The starting design is an antibody Fv set against a rhodanese domain-containing protein from Neopterygii.

Target: MASTDNVITYDELKALLQKSSSLVIDVRNKEEVEKGAIPGTIHIPVHTVEAELNLDPAAFQAKYGVRKPALDAPDLIFHCQMGRRGGDATTKARGLGFQNARNYAGGYKEWSEKEGK

Starting design: VH: QVQLVQSGAEVKKPGASVKVSCKASGYTFTSYDMNWMRQAPGQGLEWMGWILTETGRATYADKFQGRVTFTLDTSISTAYMELSRLRSDDTAVYYCARADADDGYELDYWGQGTLVTVSS VL: DVVMTQSPLSLPVTLGQPASISCRSSQSLASDTIKSFLHWYLQKPGQSPQLLIYLISKRASGVPDRFSGSGSGTDFTLKISRVEAEDVGVYYCMQAGIYSDTFGQGTKLEIK

Folding the sequences together gives this model.
């Protein structure tokens, strides 16, 4: 059954984006991201995110310019447009051992509305 | 033009399985998730679950956990619903409908429905 | 799970008169942790359901402006300002959530 225990709010995300240790992954497709994205996020489309999280840390850093998160990283966040793809990515990441992965369920739609875009 | 065309009516005996297909056309199949509903005679709509067309991951309503499986063949833009261990109260019209992920997941296009009759 | 409750379940209406259908959710759909959307469907006799109103108040393509939706939180309403013969059928509200969808029981609209 679905659970909301792994969901964070707009205010929580905004605070996390100020932390250098957080990693927020936009799992939307390329065309969506080109129309606008949350500043400070990296882009890994939902259909590839499992494979990309399996990269060696050096390969991940070379590709994305940031350190691959540890399995116990406290601030690993996924988001999409409105929550469903982000929830799928969060579940996949937890299945890979990223036990604190969470979903910003409001997504880019909520973010852009609250930021006045 | 968007169209969802379902497979034909089925008559099954209790204990059997049924697999209903839903072929999509007129849009990019992986851009919209697929939902499955059913409607027993004279009854309301019942959500059975969805499948994310980008990943193939399904979410099932609790009532159907363990008996239903959703699958995809993206090469032919087709979604499938398989319901096993059929009972007489599984007699219903089964619908597929796509969800608009850009708005609010509204079910904007529906298949024509597939009558599944379960009788001894 | 979010339970959707419609009233009335049966709605006989005189042609040309207004009609109103209520839909209530067991939890606020605006909750930060639920993040659900509210939609209305019409199933005309012998047909598949069709989208009528989405996101509480937006009319789907081809839906006449005599149909309107409103509400927030847990209470939502579909209104028909003047019922026509083609409006007969069963009306369903639905919440579309991140983890599940839920339909109301349906409201059967009939002409008396």

Every structure and outcome here comes from computed predictions of the interface, not from measurement. Numbering is sequential along each chain, and antibody residues are marked heavy or light.

Target R84 is surrounded: heavy W50 and Y105 lie against it, light D101 forms a salt bridge with it, and the backbone of light G97 adds a hydrogen bond. Heavy E54 and R57 pair with target R85 and D88, while light F37 rests on target M82.

What do heavy T55S and R57S do in CDR-H2? Predicted binding is far stronger, and this design becomes the running best. Heavy S57 trades the salt bridge for hydrogen bonds to target D88 and K92. Heavy S55 keeps the contact with target V46 and also bonds to D88. Small hydroxyls may suit this helix better than a long cation near a lysine, though neither edit is tested alone.

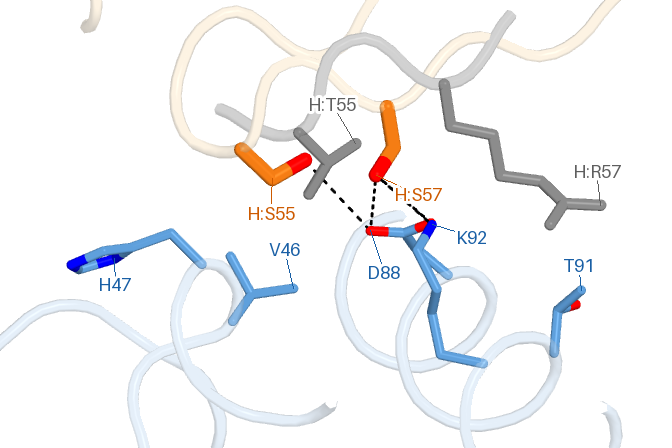
Heavy T55S and R57S, old side chains gray and new ones orange, with target V46, D88 and K92 in blue. These views use one predicted model apiece and draw its polar contacts as dashes; the discussion ignores those that don't recur across predictions.

How about heavy E54Y with heavy Y105H? Predicted affinity falls sharply. In the running best, the glutamate pairs with target R85, and the tyrosine covers target M82 and R84. The new design has no reliable pose, so blaming the loss of those contacts is an inference.

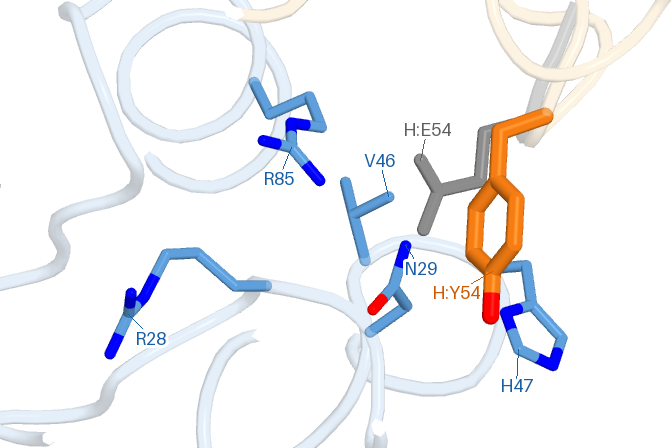
Heavy E54Y beside target V46 and R85.

Does light D32N, in CDR-L1, matter? Predicted binding is essentially unchanged, and the edit is left behind. Asparagine still lies against target T9 and removes a negative charge near target E110, suggesting that this repulsion costs little.

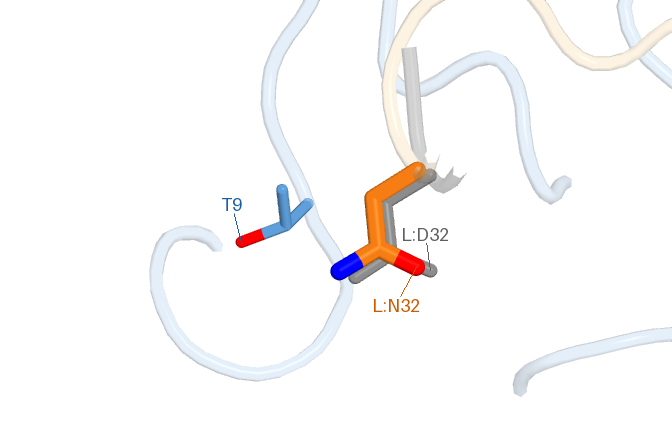
Light D32N with target T9.

What follows from heavy E54R, light K35S and light D101Y together? Predicted binding is much weaker. The original residues form salt bridges with target R85, E110 and R84, respectively, and none of the replacements has the charge to do so. That is a plausible cause, but this design cannot be placed with confidence.

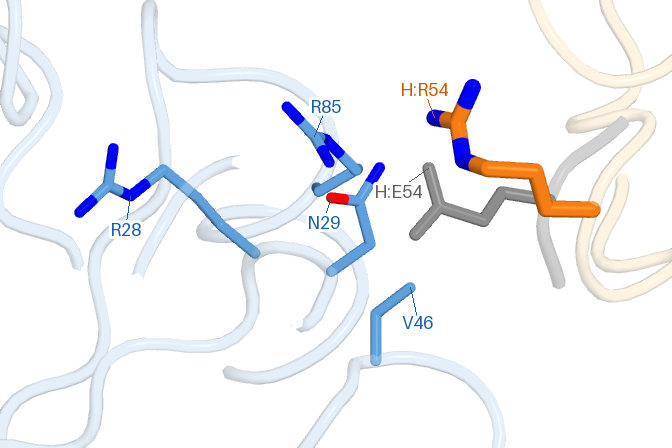
Heavy E54R laid onto the earlier pose, near target V46 and R85.

Suppose we combine heavy W50K and light Y99Q? There is a large drop in predicted affinity. In the running best, the tryptophan lies against target R84 and the tyrosine hydrogen-bonds to target N103. Lysine beside arginine could be repulsive, although no dependable pose shows it.

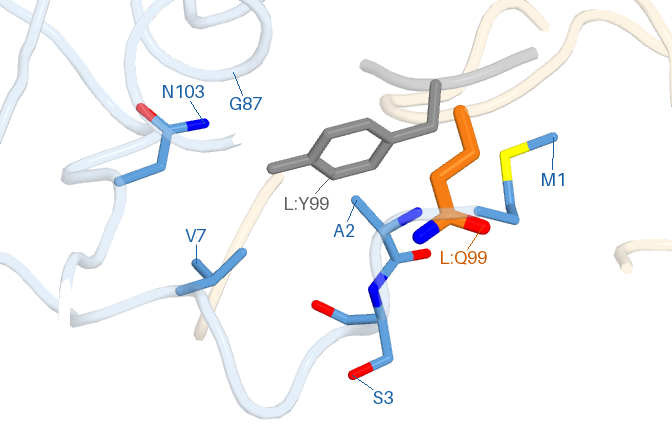
Light Y99Q laid onto the earlier pose, with target A2, G87 and N103.

And if two tyrosines go, through heavy Y105A and light Y99L? Predicted binding holds about level, so the running best stays. Alanine keeps target M82 but gives up R84, leucine finds no steady partner, and light F37 gains target K109. Neither ring appears essential in this setting.

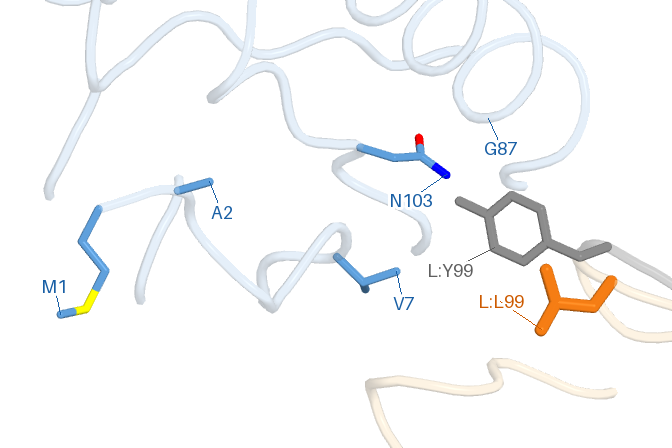
Light Y99L amid target A2, G87 and N103.

What happens with light D32G, Y99F and D101I? Predicted binding is greatly reduced, and the pose is uncertain. Light positions 32 and 99 have each tolerated another edit, which casts suspicion on light D101I: isoleucine cannot pair with the charge of target R84. The combination leaves that unproven.

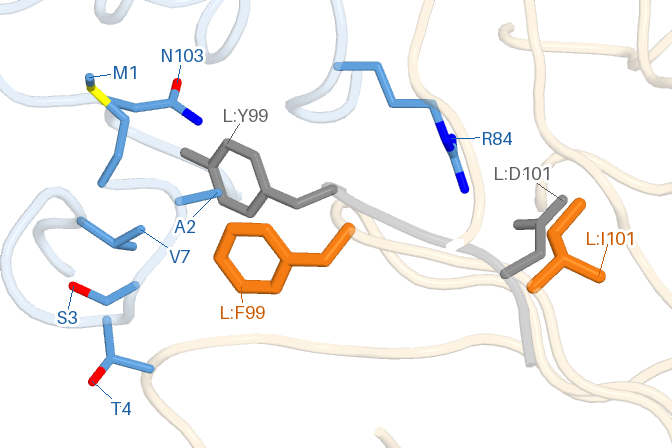
Light Y99F and D101I with target A2, R84 and N103.

Do heavy D102F and light I34K shift anything? Predicted affinity hardly moves, and neither is kept. Phenylalanine removes a like charge near target E32 but only grazes target Q81, M82 and K109. Lysine settles more closely against target T4, with no evident net benefit.

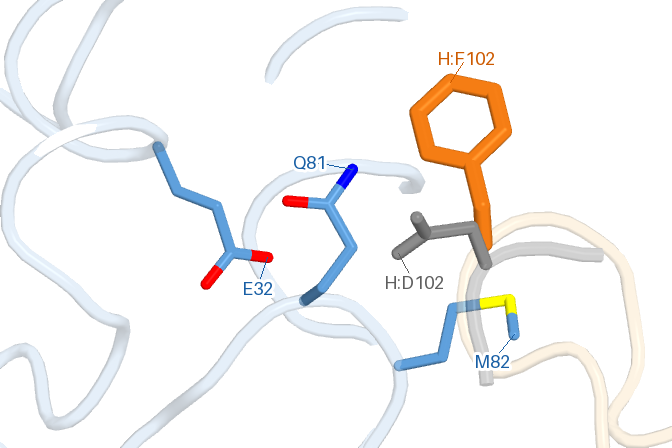
Heavy D102F near target E32, Q81 and M82.

What of heavy A101I and D102L in CDR-H3, with light G97N? Predicted affinity rises, and all three enter the running best. Heavy I101 reaches target R85, while heavy L102 lies against target E32 and Q81 without the aspartate's repulsion. Light N97 preserves the backbone bond to target R84, and light I34 gains target V7. Aliphatic packing against long polar side chains may explain the gain, but the credit cannot be divided.

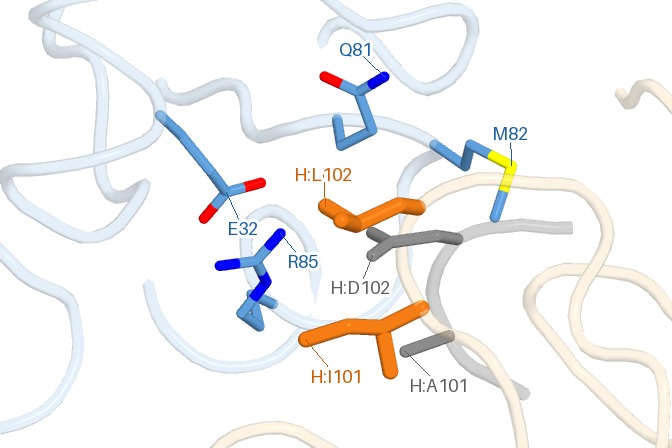
Heavy A101I and D102L with target E32, Q81 and R85.

How does CDR-L3 take light I98S and Y99N? This design is predicted to bind far more weakly. The isoleucine covers target G83, R84 and A105, whereas serine merely brushes R84. Asparagine loses the tyrosine's already faint contacts. The backbone bond to target R84 shifts from light N97 to light A96, light I34 leaves target V7, and light K35 pairs with target E113. Lost packing may be letting the light chain slip.

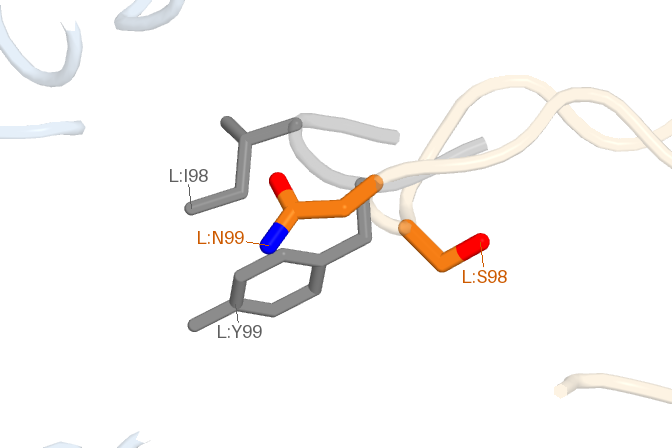
Light I98S and Y99N, with the old binder laid onto the new pose.

Where do heavy W50V, S57T and L102V lead? Predicted affinity falls steeply, with no trustworthy pose. Valines offer less surface than the tryptophan on target R84 and the leucine on target E32 and Q81. Threonine might also disturb the serine's bonds to target D88 and K92. Any of these could contribute.

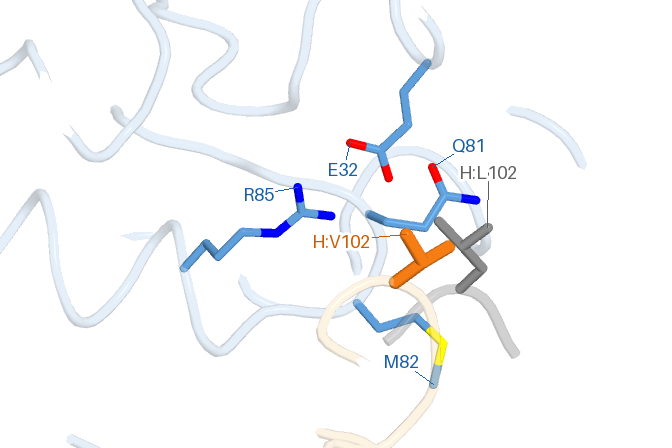
Heavy L102V beside target E32 and Q81.

What does light A96P do on its own? Predicted binding is improved, and the proline joins the running best. Both residues only skim target R84, so contacts do not explain the result. Proline restricts the backbone and may steady CDR-L3.

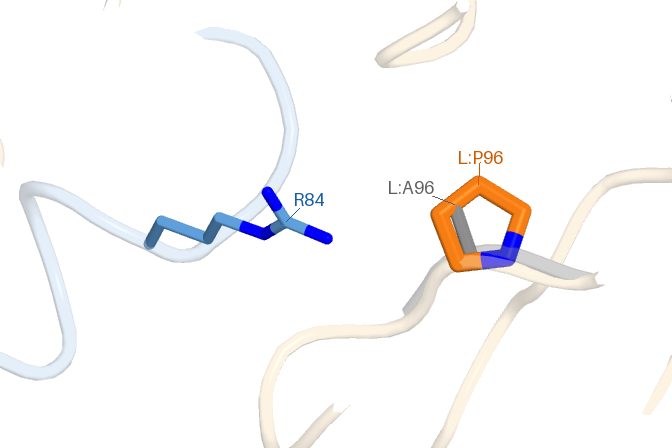
Light A96P with target R84.

Does removing a methyl group through light T33S register? Predicted binding is about the same, and threonine stays. Its glancing contacts with target V7, T9 and A105 shrink to V7 alone, suggesting a peripheral position.

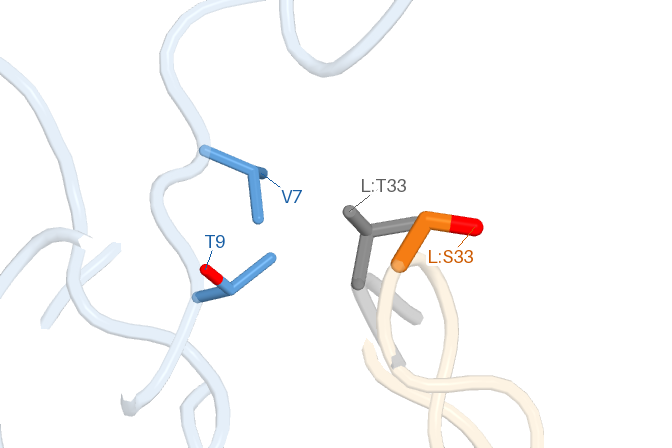
Light T33S near target V7 and T9.

How do heavy W50Q, heavy E54L and light Y99N fare? Predicted binding is much reduced. The edits remove the ring against target R84, the charge facing target R85, and a tyrosine just brushing target S3 and V7. The heavy edits seem likelier causes, but the pose is too uncertain to tell.

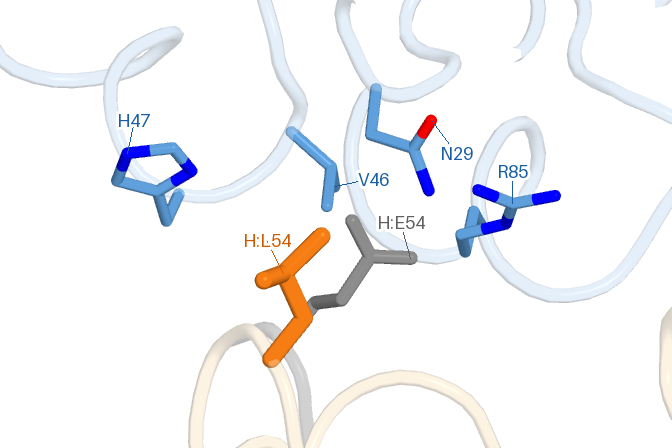
Heavy E54L laid onto the earlier pose, by target V46 and R85.

What if light T33S comes with heavy I101V? Predicted binding is weaker. Since the serine alone is neutral, the valine is implicated. It grazes target Q81, M82 and R85 just as isoleucine now does, yet heavy E54 loses target V46, so the effect may be indirect.

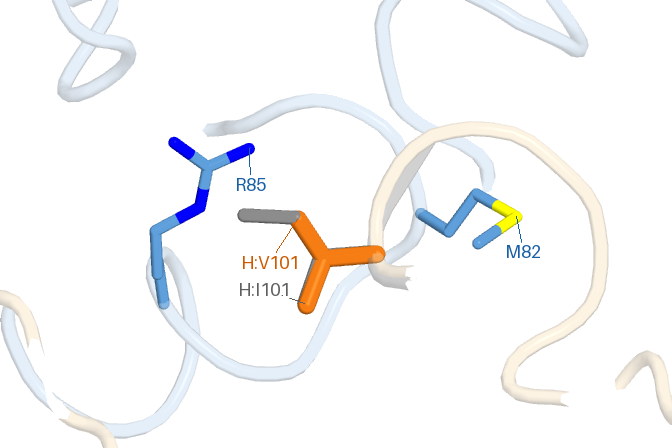
Heavy I101V with target M82 and R85.

And heavy I101D, L102P and E106N? Predicted affinity falls a long way. Aspartate retains only a faint touch on target M82. Proline gives up the leucine's packing on target E32 and Q81, and the backbone bond moves from target Q81 to K109. Heavy position 106 has no steady contact either way. Lost CDR-H3 packing is a reasonable explanation, even though light I98 gains target R84.

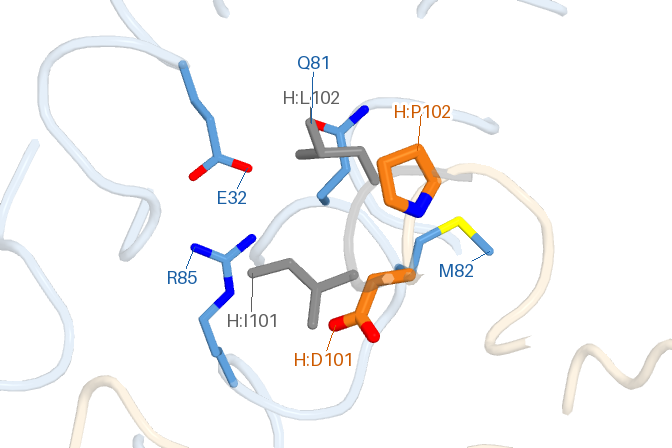
Heavy I101D and L102P with target E32, Q81, M82 and R85.

The best design overall carries heavy T55S, R57S, A101I and D102L with light A96P and G97N. Its interface is confidently modelled, and its predicted binding is far stronger than the starting design's.

Final design: VH: QVQLVQSGAEVKKPGASVKVSCKASGYTFTSYDMNWMRQAPGQGLEWMGWILTESGSATYADKFQGRVTFTLDTSISTAYMELSRLRSDDTAVYYCARADILDGYELDYWGQGTLVTVSS VL: DVVMTQSPLSLPVTLGQPASISCRSSQSLASDTIKSFLHWYLQKPGQSPQLLIYLISKRASGVPDRFSGSGSGTDFTLKISRVEAEDVGVYYCMQPNIYSDTFGQGTKLEIK

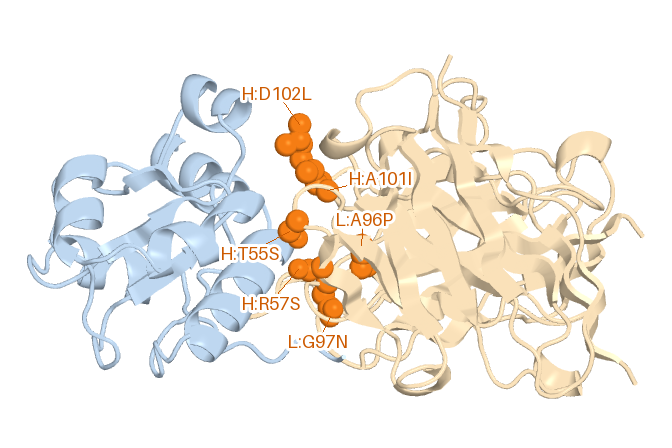
The final complex, target pale blue and binder pale orange, with side chains that differ from the start as orange spheres.

So what does this target want? The predictions favor enclosing target R84 with an aromatic at heavy 50, an acid at light 101 and a backbone bond from light 97, supported by proline at light 96 and a hydrophobic side chain at light 98. They favor small hydroxyls at heavy 55 and 57 for target D88 and K92, an acid at heavy 54 for target R85, and isoleucine and leucine at heavy 101 and 102. Light 32, 33 and 99 and heavy 105 tolerate some edits. They argue against shortening the aliphatic side chains at heavy 101, heavy 102 and light 98, or replacing heavy W50, heavy E54 or light D101, although each of those warnings rests on edits made in combination.